Engineer: How can a nanobody grip a patch where exposed hydrophobic side chains lie beside glutamates, meeting the needs of both? The target is a sporulation protein from Domibacillus aminovorans.

Target sequence: MIRVFRSLIGSVSGKASINLTLDTNEFLPGEKVNGYFSIKGGSFKQQLNRLECDLVVTGKQKQAEELIGEGITILTSRSIDPHASSRIPFTFQLPNGLTPSSNVCQYRFRTKLTFSNGDKRVDHDQIKILTSKTENISS

Starting nanobody: QVQLVESGGGLVRTGGSLRLSCAASGSSSSSYIFKWYRQAPGLQREWIATIYLSGKTRYASSVEGRFTGSRENEETVYLYLNNLEPEDTAVYYCEVFDISEVRSYWGQGTQVTVSS

Here is the predicted structure of the unmutated complex.
Amino acid sequence: MIRVFRSLIGSVSGKASINLTLDTNEFLPGEKVNGYFSIKGGSFKQQLNRLECDLVVTGKQKQAEELIGEGITILTSRSIDPHASSRIPFTFQLPNGLTPSSNVCQYRFRTKLTFSNGDKRVDHDQIKILTSKTENISS
Amino acid sequence: QVQLVESGGGLVRTGGSLRLSCAASGSSSSSYIFKWYRQAPGLQREWIATIYLSGKTRYASSVEGRFTGSRENEETVYLYLNNLEPEDTAVYYCEVFDISEVRSYWGQGTQVTVSS
Repeated sequence: MIRVFRSLIGSVSGKASINLTLDTNEFLPGEKVNGYFSIKGGSFKQQLNRLECDLVVTGKQKQAEELIGEGITILTSRSIDPHASSRIPFTFQLPNGLTPSSNVCQYRFRTKLTFSNGDKRVDHDQIKILTSKTENISS
Repeated sequence: QVQLVESGGGLVRTGGSLRLSCAASGSSSSSYIFKWYRQAPGLQREWIATIYLSGKTRYASSVEGRFTGSRENEETVYLYLNNLEPEDTAVYYCEVFDISEVRSYWGQGTQVTVSS
């Protein structure tokens, strides 16, 4: 919960916030990821129009990211009442043949909220892709 | 390092079709994401399609319904250009993103010319 205080700038500024919680953060290629989003209302009523979560990859310097797998897109007209809490289930099918994580190849889930007034909130959650021990991939 | 071979450009009449291909070669064939772009004279380069690892494809609205991307295998993709119009005249570029390197490579481009 320590990261919750610092990573939820929205709650400090009075805006709604989001956090992705995963069952685990280490996976083999092709595994199914399970978790949920926690959405917490801020000081004002906000209307949520879109929730997106995608798998991205970034290099050692994390200066740019590349979309490598589209996850969930929820189009909604949902009101988020002040200080309300809600959860949205999350699942994601990792691609087969996904390259294992390394010091130069780092994977993150990128979560975006888009509100009716155009405001956007973005968060990242790093995961690790392990080397498969049951596959003999020579190429 | 990844080597690209592009082909399939040429001259075609309005309403015609072409198939572009992009073949990548390197140490890891299953870690490539392919993107197609085009650049008409005097205009900025335009993204037109992305072909992901799974073969799932996304299109720019300007070409959706007329162009179809497909993945033949881990190293080769096609772009089918249908119902071509003079406005589609451009140099078409392939970009391959090598996930393991977190790095892109570009082809030299192939000219597509659509005559009335």

Analyst: It needs nonpolar packing alongside polar partners for the acids. At the start, binder I33, Y52, F97 and I99 cover a patch around target I68, while binder K35 pairs with target E66, and binder K56 and R58 with target E70. Numbering runs sequentially along each chain. All structures and outcomes here are computed, and none is confirmed by experiment.

Engineer: What do S31D and I33K do in CDR1?

Analyst: Predicted binding is greatly reduced. Binder S31 originally grazes target T99, and I33 rests against target I68. The variant has no reliable pose, but a charge beside that isoleucine is plausibly costly.

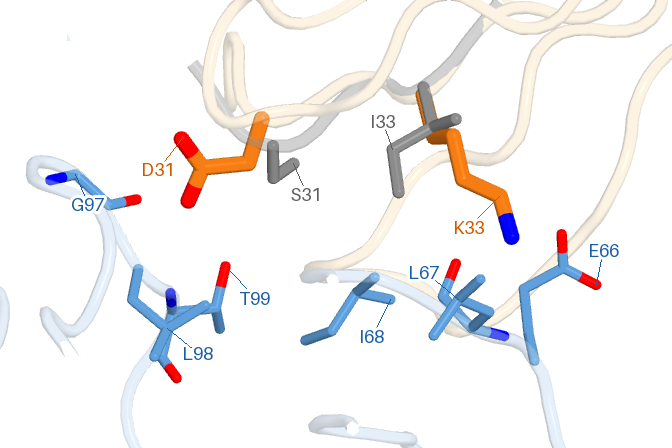
I33K and S31D overlaid on the earlier pose near target I68 and T99, with old side chains gray, new ones orange and target residues blue. Dashes in these pictures mark polar contacts in a single prediction; some don't hold up in repeat predictions, and the text doesn't count them.

Engineer: And S27Y with S31H, in the same loop?

Analyst: The modelled interaction gets much weaker, and its geometry is uncertain. Binder S27 has no lasting contact to lose, so crowding by histidine near target T99 is one possible cause.

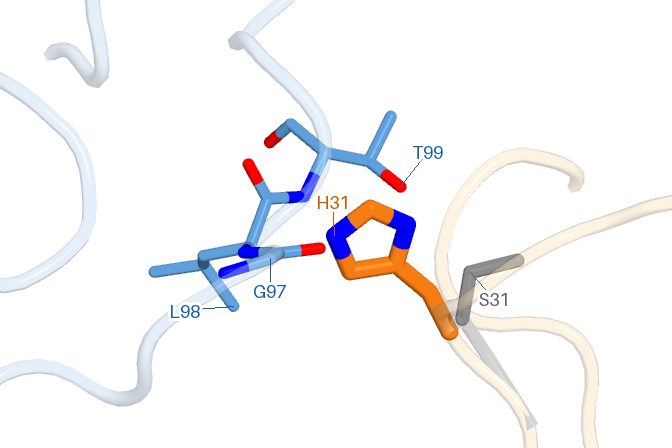
S31H overlaid on the earlier pose beside target G97, L98 and T99.

Engineer: What about L53Q in CDR2 and F97M in CDR3?

Analyst: Predicted affinity decreases sharply, with no dependable pose. Binder L53 normally meets target P95, and F97 covers target V57 and E66. A polar amide and a flexible thioether may replace those nonpolar surfaces poorly.

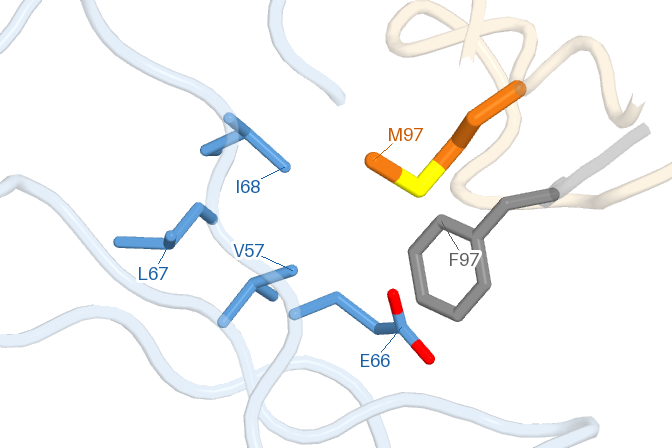
F97M near target V57, E66 and I68.

Engineer: How does I33V fare with S100H in CDR3?

Analyst: The pair is predicted to be severely damaging. Valine trims a carbon from the group facing target I68, while histidine adds a ring where binder S100 meets target T99. Without a trustworthy pose, neither can be singled out.

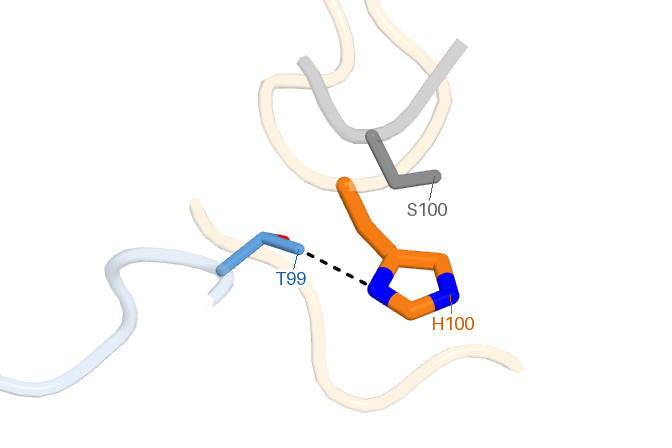
S100H beside target T99.

Engineer: Suppose two aromatics change, Y52W and F97I?

Analyst: This is predicted to destabilize the complex greatly, leaving its arrangement unclear. Binder Y52 lies against target L67 and I68, where tryptophan may be too broad. Isoleucine also lacks the flat face that F97 offers target V57 and E66.

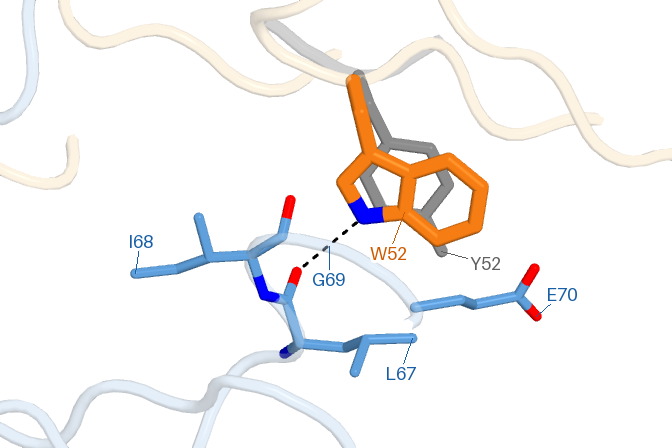
Y52W alongside target L67 to E70.

Engineer: What if CDR1 takes S31V and I33F?

Analyst: Predicted binding is again much reduced, with no credible pose. Valine removes the hydroxyl near target T99, and phenylalanine may overfill the space by target I68. The starting design remains the incumbent.

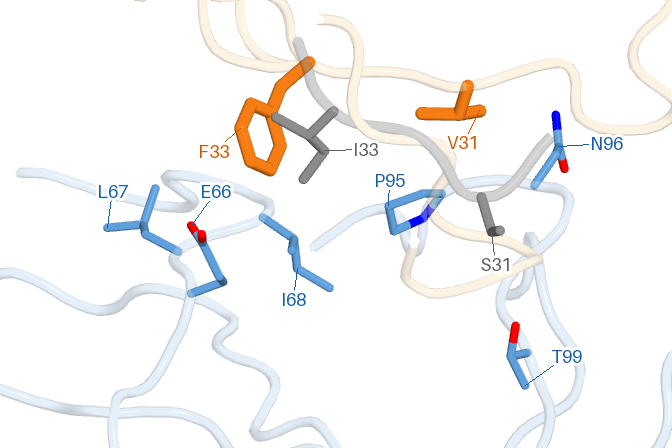
I33F and S31V near target I68, P95 and T99.

Engineer: And S27N with I33V?

Analyst: Predicted binding is improved, making this the incumbent. Binder V33 keeps the contact with target I68, N27 stays clear of the target, and S31 gains a hydrogen bond to the backbone of target T99. The loop may settle more favorably, though neither substitution is isolated. Since valine is accommodated here, S100H becomes the likelier cause of the earlier loss.

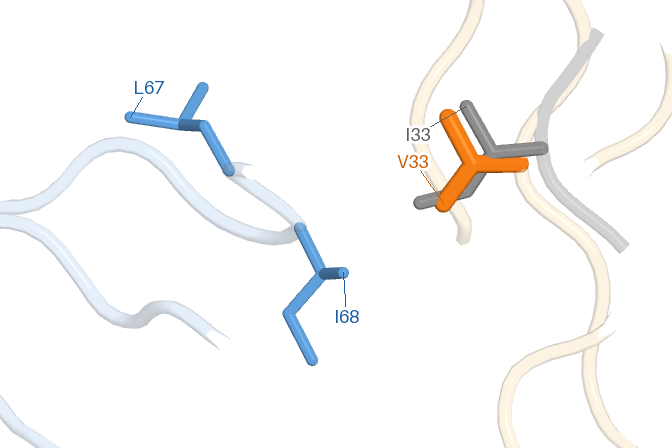
I33V beside target L67 and I68.

Engineer: On that background, what do F97N and I99T do in CDR3?

Analyst: The modelled interaction gets far weaker. In the incumbent, binder F97 covers target V57, E66 and I68, and I99 touches target I68 and Y107. The variant cannot be placed reliably, but small polar groups probably suit this hydrophobic patch badly.

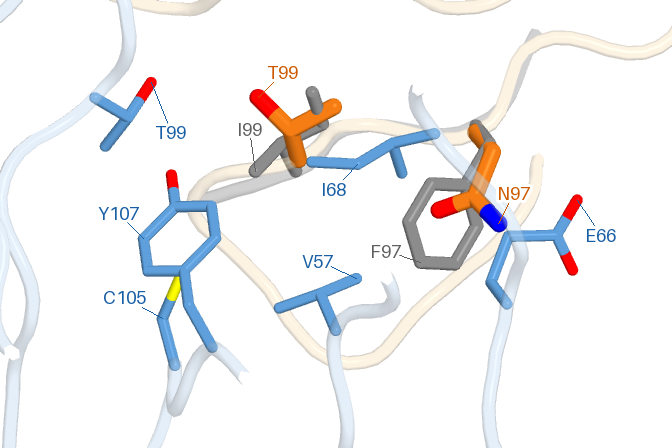
F97N and I99T overlaid on the earlier pose near target V57, I68 and Y107.

Engineer: What about I99T with R58K in CDR2?

Analyst: Predicted affinity decreases steeply, and the pose is unresolved. Lysine retains the charge that binder R58 uses to pair with target E70, though with different reach. Threonine again brings a hydroxyl to the nonpolar contact with target I68 and Y107, making it a plausible suspect.

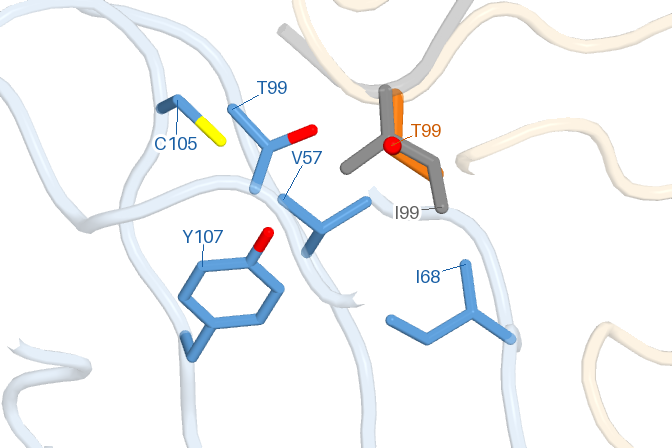
I99T near target V57, I68 and Y107.

Engineer: How do S31G and F97L compare?

Analyst: They are predicted to be strongly damaging. Binder S31 hydrogen-bonds to target G97 and T99 in the incumbent, whereas glycine only brushes G97. Binder L97 still meets target E66 but loses V57 and I68. Binder V102 also exchanges target C105 for V57. Lost hydrogen bonds and thinner packing may both contribute.

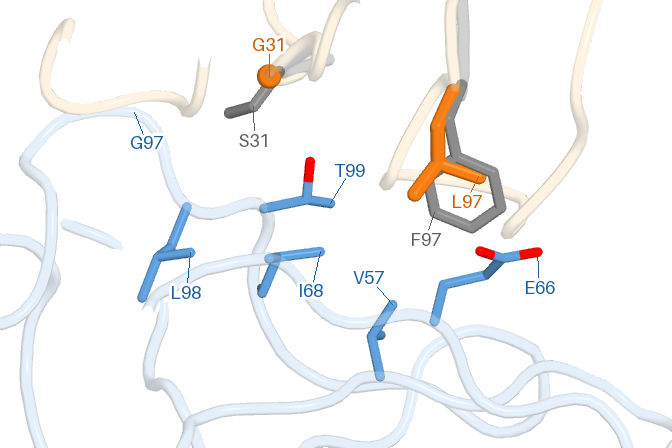
S31G and F97L near target V57, E66, I68, G97 and T99.

Engineer: And R58K with S100L?

Analyst: Predicted binding is heavily reduced, with no convincing pose. Binder S100 only skims target T99, V104 and C105, and leucine, like histidine, may be too large there. Lysine could also pair less well with target E70, but both variants carrying it include another suspect.

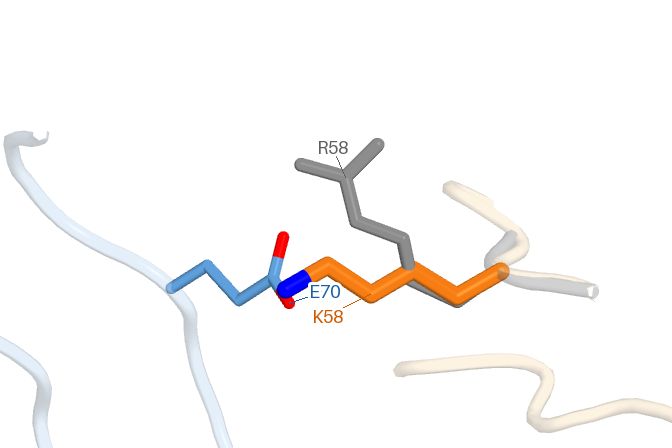
R58K overlaid on the earlier pose beside target E70.

Engineer: What happens with S54T and R58N in CDR2?

Analyst: Predicted affinity increases, and both enter the incumbent. Binder T54 reaches target P95, where serine has no lasting contact. N58 trades arginine's packing and salt bridge with target E70 for a hydrogen bond. A positive charge at 58 therefore appears dispensable, perhaps because binder K56 already supplies one, although either substitution could provide the gain.

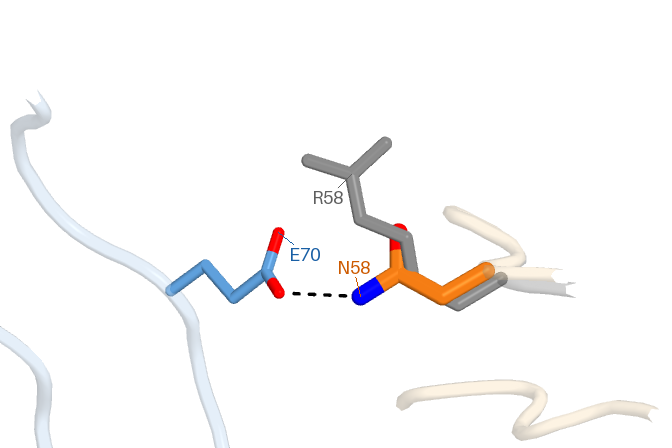
R58N beside target E70.

Engineer: What about shortening two side chains with L53V and I99V?

Analyst: The pair is predicted to be advantageous and is carried forward. Binder V53 keeps target P95, adds packing against target I68, and forms a main-chain hydrogen bond with it. Binder V99 retains target Y107 but gives up I68. Binder Y52 now also touches target G69, and K56 lies against target E70. Meanwhile, binder S31 loses its bond to target G97, and T54 leaves target P95.

The smaller side chains may let CDR2 sit closer to the target strand. Valine also has nearly threonine's shape, suggesting that polarity, more than size, is the concern with I99T.

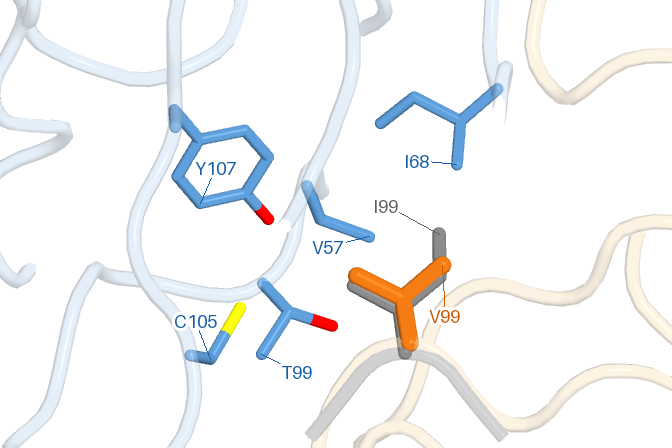
I99V near target V57, I68 and Y107.

Engineer: How does the incumbent respond to S31L and Y52H?

Analyst: The modelled interaction gets much weaker, and no pose is well supported. Leucine cannot make the side-chain hydrogen bonds of binder S31 to target T99. Histidine offers a smaller, more polar ring where Y52 spans target L67 through E70.

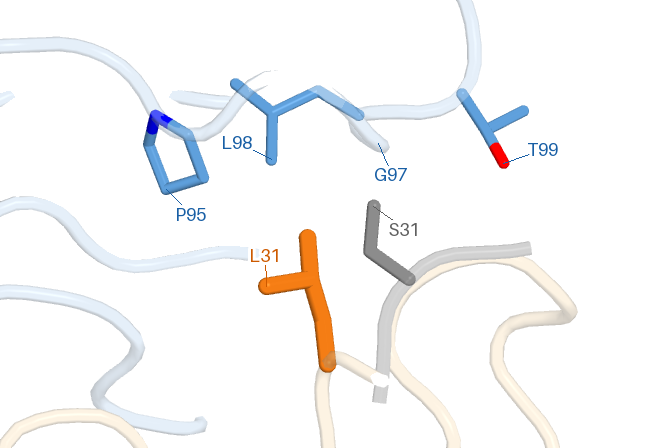
S31L near target P95, G97 and T99.

Engineer: And S31D with Y52W?

Analyst: These are predicted to destabilize the complex severely, again leaving its geometry uncertain. Aspartate cannot donate a hydrogen bond as serine does at target T99, and tryptophan may disturb the fit along target L67 through E70. Each also appears in an earlier unfavorable pair, but never alone.

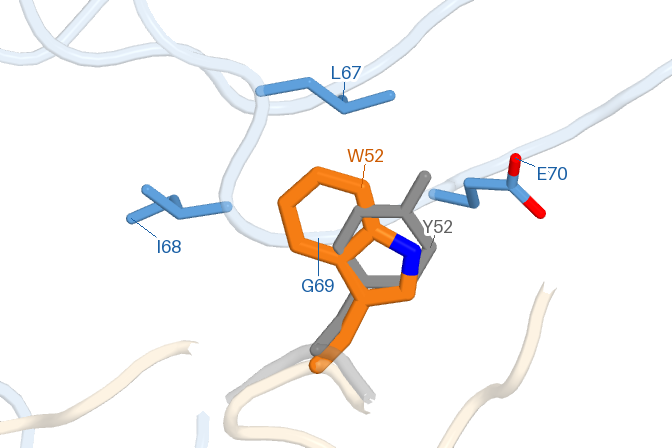
Y52W overlaid on the earlier pose along target L67 to E70.

Engineer: Which design comes out best overall?

Analyst: The one carrying S27N, I33V, L53V, S54T, R58N and I99V. Its predicted binding is greatly improved over the start, and its modelled interface is confident.

Its sequence: QVQLVESGGGLVRTGGSLRLSCAASGNSSSSYVFKWYRQAPGLQREWIATIYVTGKTNYASSVEGRFTGSRENEETVYLYLNNLEPEDTAVYYCEVFDVSEVRSYWGQGTQVTVSS

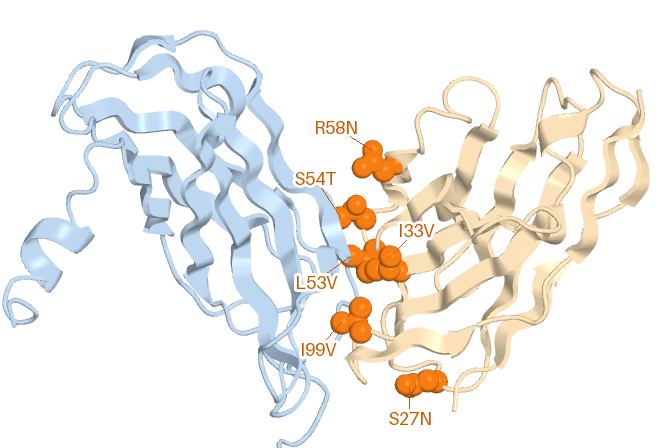
The whole final complex, with the target pale blue, the binder pale orange and side chains that differ from the start as orange spheres.

Engineer: So what does this target want from a binder?

Analyst: The predictions favor compact hydrophobic side chains around two aromatics. Binder V33 and V53 meet target I68, with V53 also bonding to its backbone, and binder V99 meets target Y107. Binder Y52 lies along target L67 through E70, and F97 covers target V57, E66 and I68. Every variant replacing either aromatic has much weaker predicted binding.

Around that core, they favor serine at binder 31 for hydrogen bonds to target T99, and a neutral hydrogen-bonding partner at 58 for target E70. Binder K35 and K56 supply salt bridges to target E66 and E70, and V102 contacts target G59 and C105, although these three are never varied.

The predictions argue against charge or extra bulk at binder 33, polarity at 97 or 99, large side chains at 100, and replacing S31. Because substitutions always come in pairs, each single-position preference remains an inference.